# Side chain by side chain: a minibinder for phospholipase A2

A lone tryptophan stands out in the site considered here, a surface of phospholipase A2 that also offers a patch of leucines, several basic side chains and the start of the chain. The target is a phospholipid-cleaving enzyme from a jawed vertebrate, and its partner is a 92-residue minibinder.

Target sequence: MISTLLCYGDRLRIPLLALNLYGCHCGTGGFGKPLDAVDRCCFLHDCCYRHTRLSLKCHNRVKWQRYKLLCKTSETECQSKSICGRTACECDKQLAECLTVAKPQRKHSFYKRDLCQGAKGSCPAMHQNWTKTLH

Starting binder: MRVPLSERGKEFLKKQLKALEDYFGEEKTKREKGVIVFAYKNESIELAETLNFFINSRFDFGDIRELAEILGAADQLEELLKVNEKFRKFFQ

Co-folded model of the target and the binder:
Amino acid sequence: MISTLLCYGDRLRIPLLALNLYGCHCGTGGFGKPLDAVDRCCFLHDCCYRHTRLSLKCHNRVKWQRYKLLCKTSETECQSKSICGRTACECDKQLAECLTVAKPQRKHSFYKRDLCQGAKGSCPAMHQNWTKTLH
Amino acid sequence: MRVPLSERGKEFLKKQLKALEDYFGEEKTKREKGVIVFAYKNESIELAETLNFFINSRFDFGDIRELAEILGAADQLEELLKVNEKFRKFFQ
């Protein structure tokens, strides 16, 4: 995830070291209704990893898989040969692209997860092509 | 354990500290990056404090491994895991 997000650099609207403490779904874990567009990016990323784990039967280490990423100025390309590595890379690329568009709200940084409430909703039905479903 | 930063690690932390200041302002950045500022001195980091900061910032093992590689601390992370059961259990 880190290398993929760094590929997007200043196009990310939130600092990398602050991302995982944003809202209810950024970083490890997650609960409740997504607070805003940034938190929805993180919720959909969680969905992407869950699909990879459950439907593609990539184990709990899917996000720990090393994958190849080509970081070009105009294009980021996933180059892993395995389905699990390729899909983990696409999940991370999808998150990075979502975070270039979603406008953060500072009041949701360092959000206390004890305040997270409600149903988080279902993951989108078109999980295999996440980059197409988020646009 | 104090670890010298790689050149990539220095660049990474310099950019991240600037991004945090631009996003939160200087005062809040000093409070939230206090461990990093304390750990990042004389072009080095204190590894255990830096890892605690990443864990408390909700990075998982895969992310922390990538961050350690960027900082030039990958070998020292492996040494720390051999002698520290708490970190070893987190990274299983």

Every structure and binding effect described here is computed, not measured. The binder's first helix lies across target Pro15 to Ala18, and its second reaches target Phe110. The loop after helix 3 meets target Asn20 and Thr28, while helix 4 touches target Met1, Ile2 and that tryptophan, Trp64. Each mutant is compared with its parent, the best design so far.

1. Carrying Tyr23Phe, the binder is predicted to attach about as firmly as the parent. This helix 1 ring loses its hydroxyl, its hydrogen bond to target Ser109 and its contact with Ile14, but still rests against Pro15, Pro104 and Arg106. The ring seems to matter more than the hydroxyl. The parent keeps Tyr23.

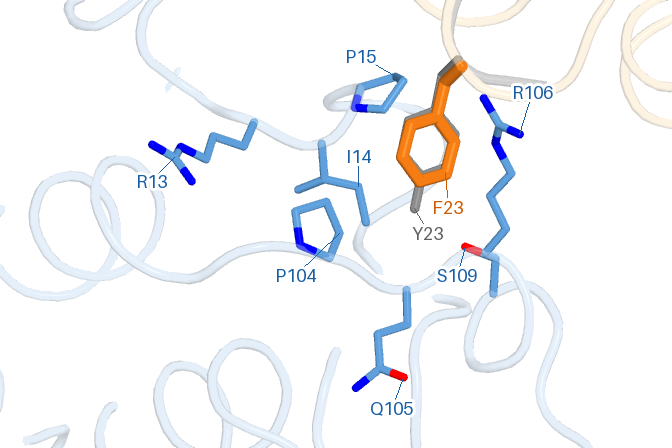
Tyr23Phe, with the old side chain in gray, the new one in orange, and target residues including Pro15, Arg106 and Ser109 in blue. Each close-up shows one of several predicted models, with close polar atoms joined by dashes; the description keeps to bonds found in a majority of the models.

2. The binder with Gln16Ile is expected to bind far less avidly than the parent. Gln16, in helix 1, hydrogen bonds to the backbone of target Leu17. Isoleucine touches target Leu16 and Leu17 but cannot make that bond, and binder Arg58 also loses its backbone hydrogen bond to target Asn20. Nonpolar contact apparently does not compensate, and Gln16 stays.

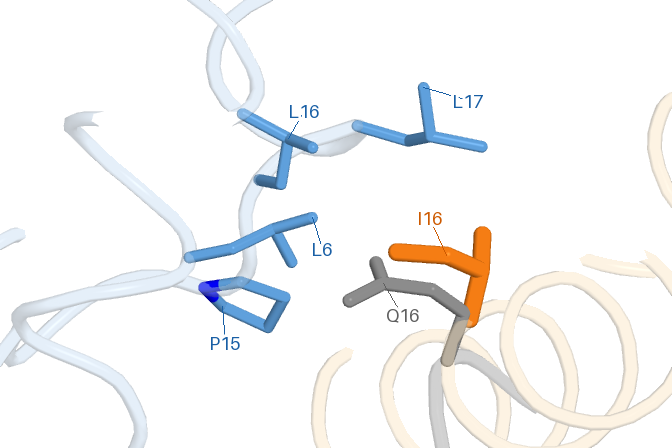
Gln16Ile beside target Leu6, Pro15, Leu16 and Leu17.

3. Phe24Leu is likely a setback for predicted binding. The helix 1 phenylalanine spans target Ala18, Ser109 and Phe110, whereas leucine reaches only Phe110. The binder shifts, taking its Ala19 and Leu20 off target Pro15. In this parent the ring may help fix the pose, and it is retained.

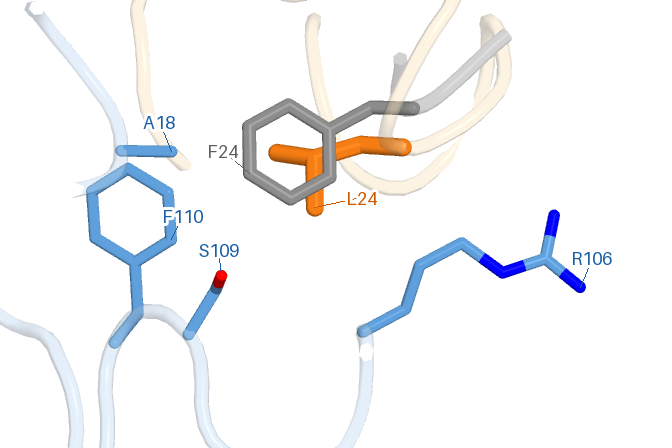
Phe24Leu with target Ala18, Arg106, Ser109 and Phe110.

4. My read on Ala19Leu is probably no real difference in predicted affinity. Both side chains touch target Pro15 from helix 1, so the extra bulk finds no new partner. A salt bridge appears between binder Lys15 and target Asp10 without evident benefit. Ala19 remains.

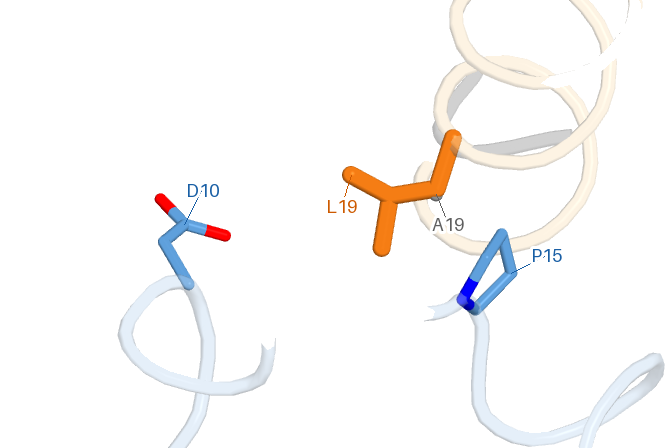
Ala19Leu near target Asp10 and Pro15.

5. For Phe54Glu, the computed verdict is neutral for binding. Phe54, in helix 3, only grazes target Leu17, and glutamate has no lasting target contact. A few contacts change elsewhere with little net effect, and the parent stands.

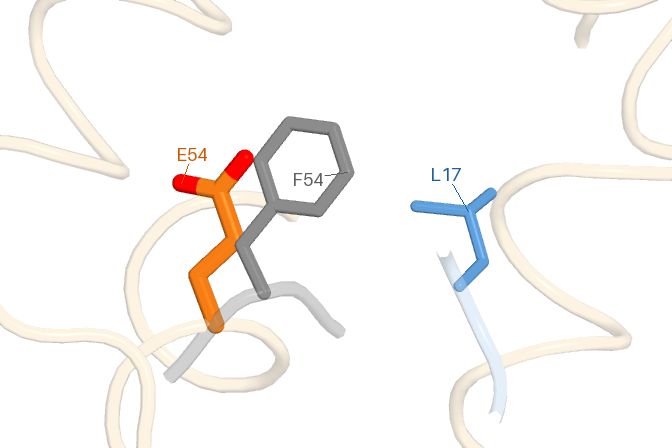
Phe54Glu and target Leu17.

6. A note on Leu20Phe: it improves predicted affinity. Leucine at this helix 1 position touches only target Pro15, while phenylalanine also covers Leu17 and Ala18. Binder Phe12 and Leu67 gain contact with target Leu17 too. The ring plausibly fills nonpolar space left open in this design. This mutant becomes the parent.

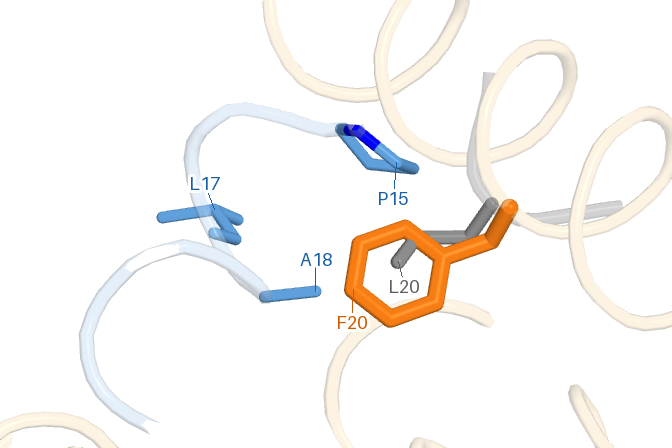
Leu20Phe with target Pro15, Leu17 and Ala18.

7. Carrying Gln16Trp + Arg58Asp + Asp60Met, the binder is predicted to attach far less firmly. In the parent, Gln16 bonds to the backbone of target Leu16 and Leu17, loop residue Arg58 makes backbone hydrogen bonds to target Asn20 and Thr28, and Asp60 touches target Lys63. The mutant cannot be placed reliably on the target, so its contacts are unknown and no single mutation can be blamed. All three are dropped.

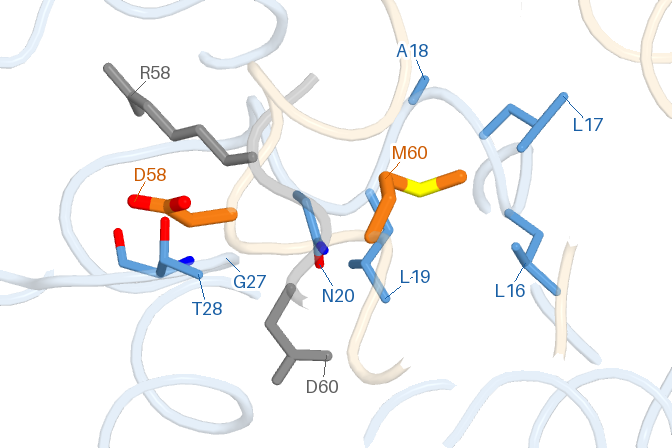
Arg58Asp + Asp60Met, with the mutant laid onto the parent's pose, near target Asn20, Gly27 and Thr28.

8. The binder with Phe12Trp is expected to bind less avidly. Phe12, in helix 1, touches target Leu6 and Leu17, but tryptophan keeps only Leu6. Binder Gln16 also loses its bonds to the target backbone, suggesting that the larger ring disturbs how the helix sits. Phe12 stays.

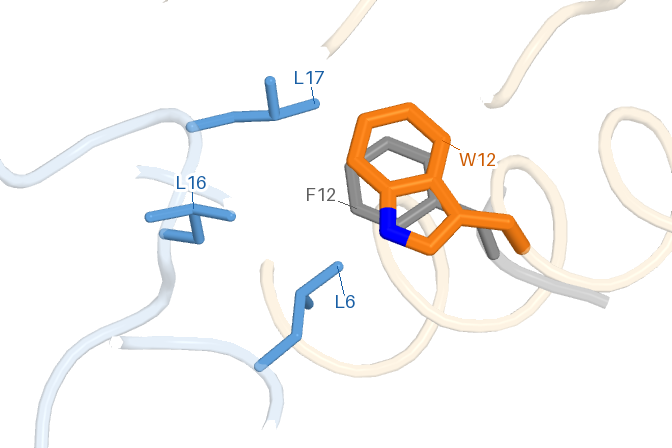
Phe12Trp beside target Leu6, Leu16 and Leu17.

9. Asp63Gln is likely a wash for modelled binding. Both residues lie against target Met1 and Ile2 from helix 4, and the longer, neutral glutamine adds a hydrogen bond to target Asn20. That bond may do little more than replace one with water. The parent is unchanged.

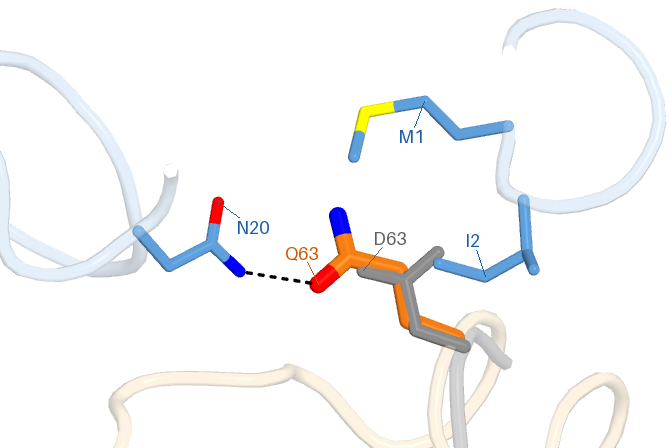
Asp63Gln with target Met1, Ile2 and Asn20.

10. I read Phe54Ile as a probable loss in computed affinity. Isoleucine gives up a marginal contact with target Leu17, but so did glutamate, at no cost in the earlier parent. The effect may be indirect: binder Phe12 leaves target Leu17, and Gln16 loses its bonds to the target backbone. Phe54 is kept.

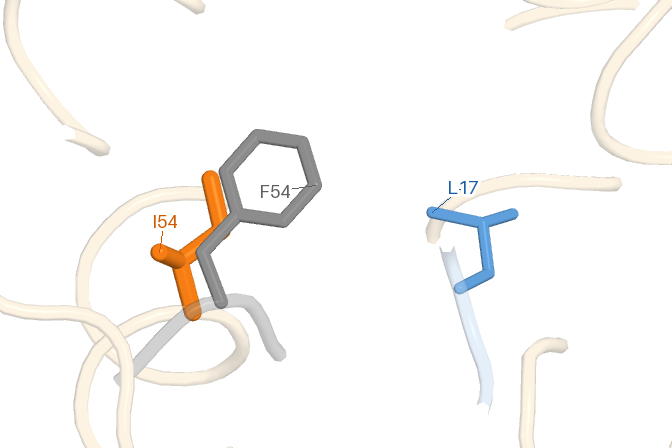
Phe54Ile and target Leu17.

11. For Phe20Asn + Glu32Gln + Asp63Lys, the computed verdict is strongly destabilizing for binding. The small, polar asparagine only brushes target Pro15, Leu17 and Ala18, which the ring covered. Gln32 in helix 2 still meets target Phe110, and Lys63 of the binder still meets target Met1 and Ile2. Lost nonpolar packing is a plausible cause, though the mutations are not separated. None is kept.

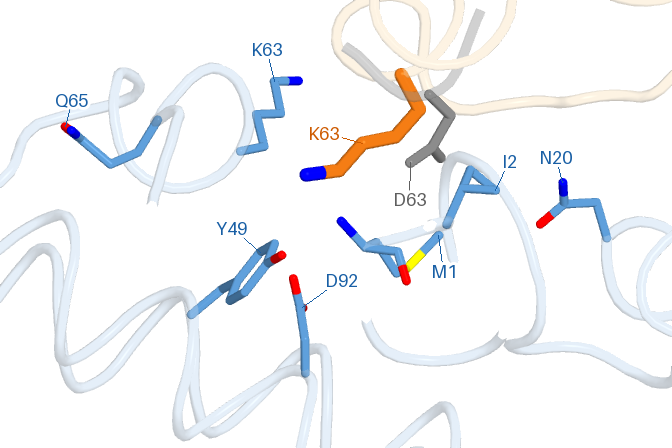
Asp63Lys among target residues including Met1, Ile2, Asn20 and Lys63.

12. A note on Gln16Trp alone: it weakens predicted affinity. Tryptophan touches target Leu17 but makes none of glutamine's bonds to the backbone. Binder Phe20 also comes away from target Pro15 and Leu17, perhaps crowded by the bulky ring one helical turn away. Gln16 stays.

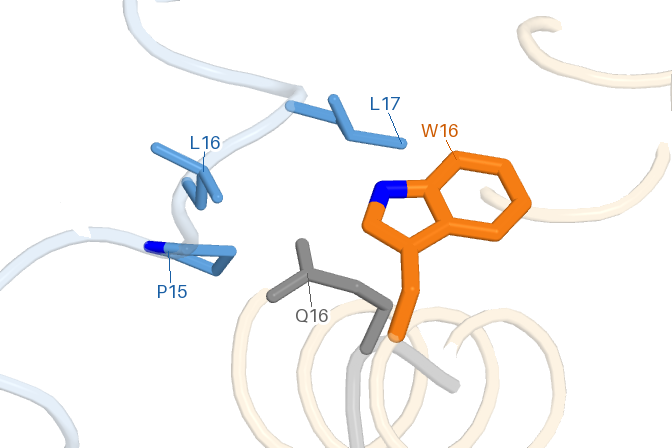
Gln16Trp beside target Pro15, Leu16 and Leu17.

13. Carrying Glu66Pro, the binder is predicted to attach far less firmly. Glu66, in helix 4, hydrogen bonds to the backbone of target Met1, Ile2 and Ser3 and to the Ser3 side chain. A carboxylate suits this spot, where a target helix begins and backbone NH groups need partners. Proline keeps only the Ile2 packing and may also distort its own helix. Glu66 remains.

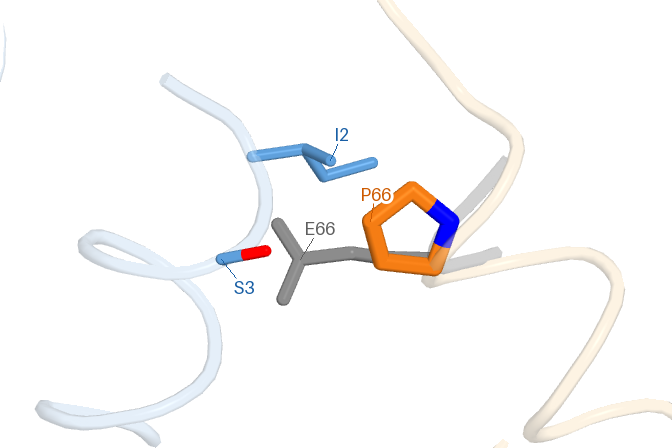
Glu66Pro near target Ile2 and Ser3, with the parent laid onto the mutant's pose.

14. The binder with Lys33Phe + Phe61Pro + Asp63Gln is expected to bind more avidly. Lys33, in helix 2, has no stable target contact, whereas phenylalanine reaches target Ala18 and Phe110. Pro61 keeps the contact with target Trp64 at the start of helix 4, where proline is usually comfortable, and Gln63 bonds to target Asn20. Asp63Gln alone was neutral, which makes the new ring an appealing explanation, but its share is not isolated. All three pass into the new parent.

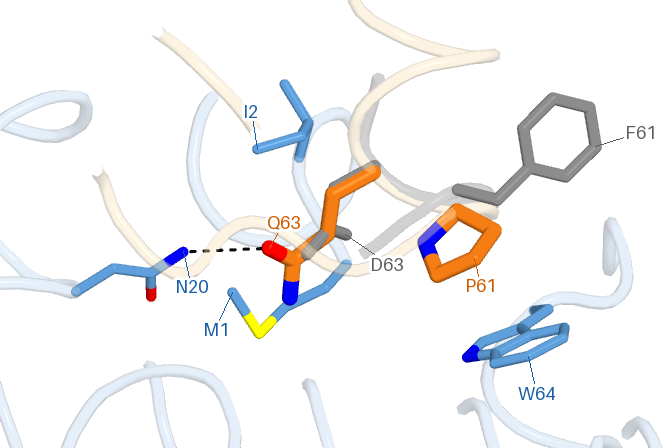
Asp63Gln + Phe61Pro with target Met1, Ile2, Asn20 and Trp64.

15. Phe24Leu, made in this parent, is likely a wash for predicted binding. Leucine again keeps target Phe110 and gives up Ala18 and Ser109, yet the earlier penalty is gone. Binder Phe33 now also covers target Ala18 and Phe110, which may make the ring at position 24 dispensable. The parent keeps Phe24.

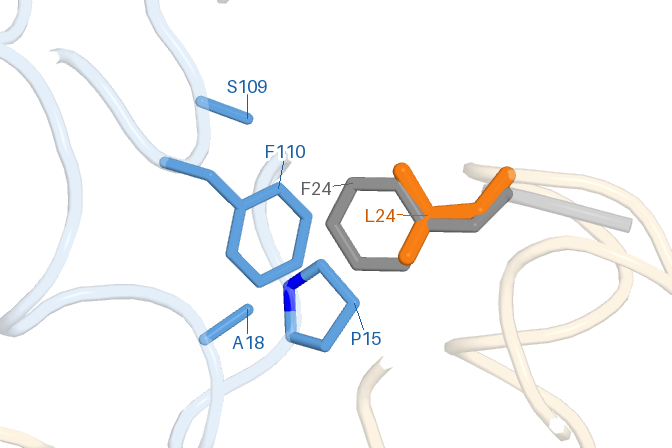
Phe24Leu with target Pro15, Ala18, Ser109 and Phe110.

16. My read on Gln92Glu is probably no real change in computed affinity. The binder's last residue hydrogen bonds to target Arg61 through its backbone, whichever side chain it carries. The added negative charge forms no salt bridge, and Gln92 stays.

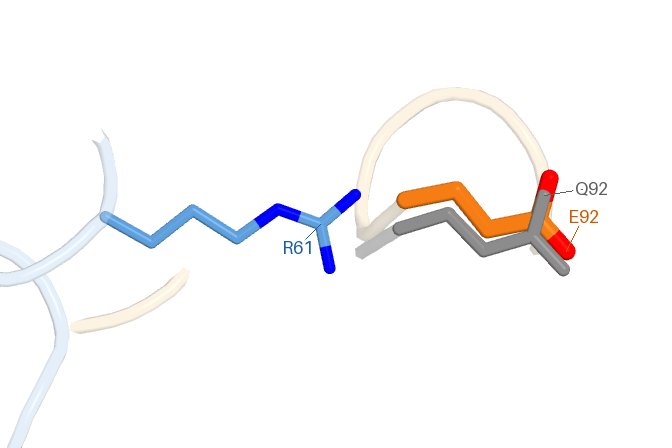
Gln92Glu and target Arg61.

17. For Asp60Lys + Pro61Ile + Glu66Tyr, the computed verdict is destabilizing for binding. Binder position 60 trades target Trp64 for Thr28, while Ile61 still touches Trp64. Tyr66 lies against target Ile2 and Ser3 without glutamate's hydrogen bonds. That loss echoes Glu66Pro, although the other mutations may contribute. The parent stands.

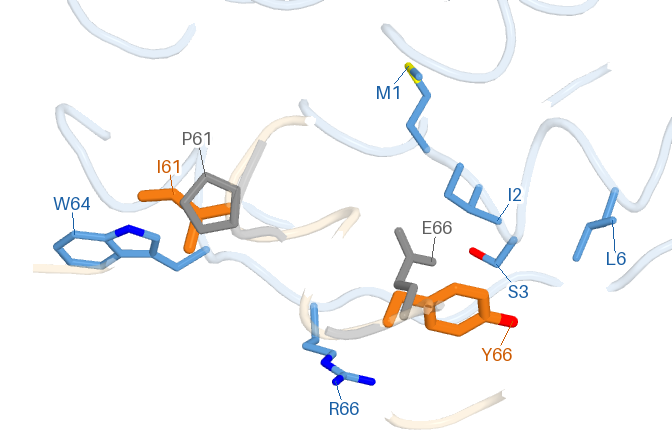
Glu66Tyr + Pro61Ile among target residues including Met1, Ile2, Ser3 and Trp64.

18. A note on Gln16Glu: it leaves predicted affinity about as it is. Glutamate keeps the hydrogen bond to the backbone of target Leu17, adds one to Leu16 and touches both residues. Its shape and its ability to accept hydrogen bonds resemble glutamine's, which may explain why it is tolerated where isoleucine and tryptophan are not. Gln16 is retained.

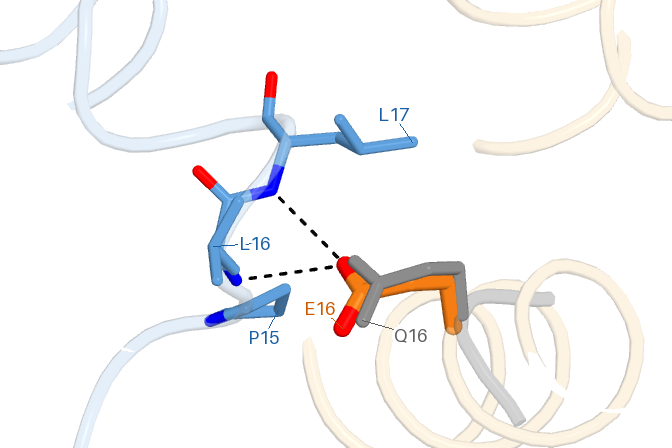
Gln16Glu beside target Pro15, Leu16 and Leu17.

19. Carrying Phe20Leu, the binder is predicted to attach more firmly. In this parent Phe20 touches target Pro15 and Leu17 but no longer Ala18, and leucine keeps the same partners. Binder Ile36 gains contact with target Leu17, while Phe12 loses its contact there and Gln16 its hydrogen bond. These contacts do not clearly explain the gain. With Phe33 covering target Ala18, the smaller residue may simply fit better. The mutation is kept.

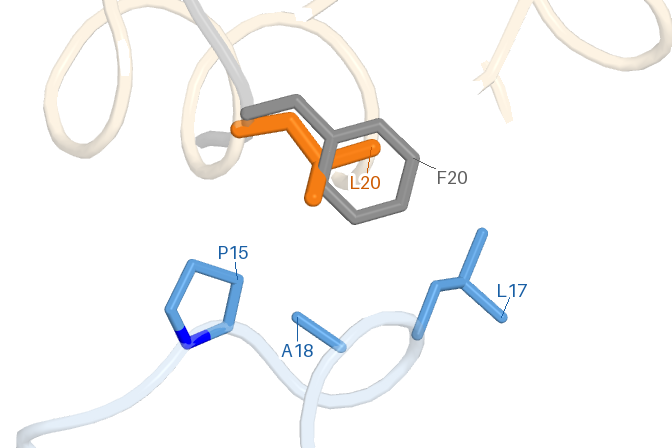
Phe20Leu with target Pro15, Leu17 and Ala18.

Mutant 19 is the best design of the series, with predicted binding far better than that of the start. Because position 20 has returned to leucine, it differs from the start only by Lys33Phe + Phe61Pro + Asp63Gln.

Final binder: MRVPLSERGKEFLKKQLKALEDYFGEEKTKREFGVIVFAYKNESIELAETLNFFINSRFDPGQIRELAEILGAADQLEELLKVNEKFRKFFQ

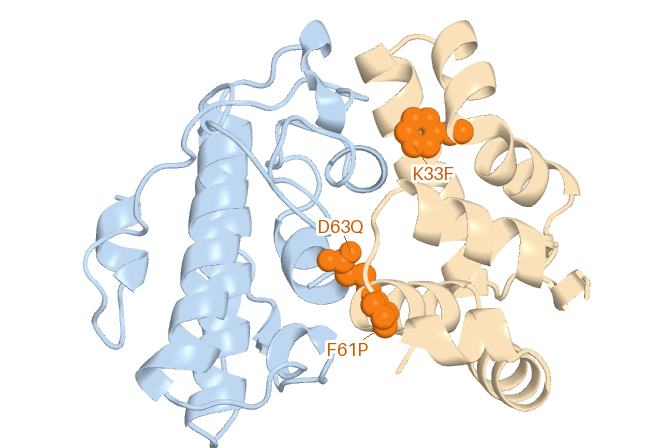
The whole final complex, with the target in pale blue, the binder in pale orange and the side chains that differ from the start as orange spheres.

The predictions favor a binder that covers target Pro15, Leu17, Ala18 and Phe110 with nonpolar side chains, here Leu20, Phe24, Phe33 and Ile36. These are best chosen together: phenylalanine is preferred at binder positions 20 and 24 in the designs with Lys33, but in the design carrying Phe33, Pro61 and Gln63, leucine is better at 20 and about equal at 24. Either tyrosine or phenylalanine serves at 23, and phenylalanine at 12 suits target Leu6.

They also favor polar partners for the target's backbone. Binder position 66 does best with glutamate facing target Met1 to Ser3, and position 16 with glutamine or glutamate beside target Leu17, although the final design lacks that hydrogen bond. The backbone of binder Arg58 holds target Asn20 and Thr28, and Pro61 meets target Trp64, but neither position is varied alone. Binder positions 19, 63 and 92 tolerate the single mutations tried.

The predictions argue against tryptophan at binder position 12 or 16, isoleucine at 16 or 54, and proline at 66. A small polar residue at 20 and tyrosine at 66 also look unfavorable, though that evidence comes only from combined mutations.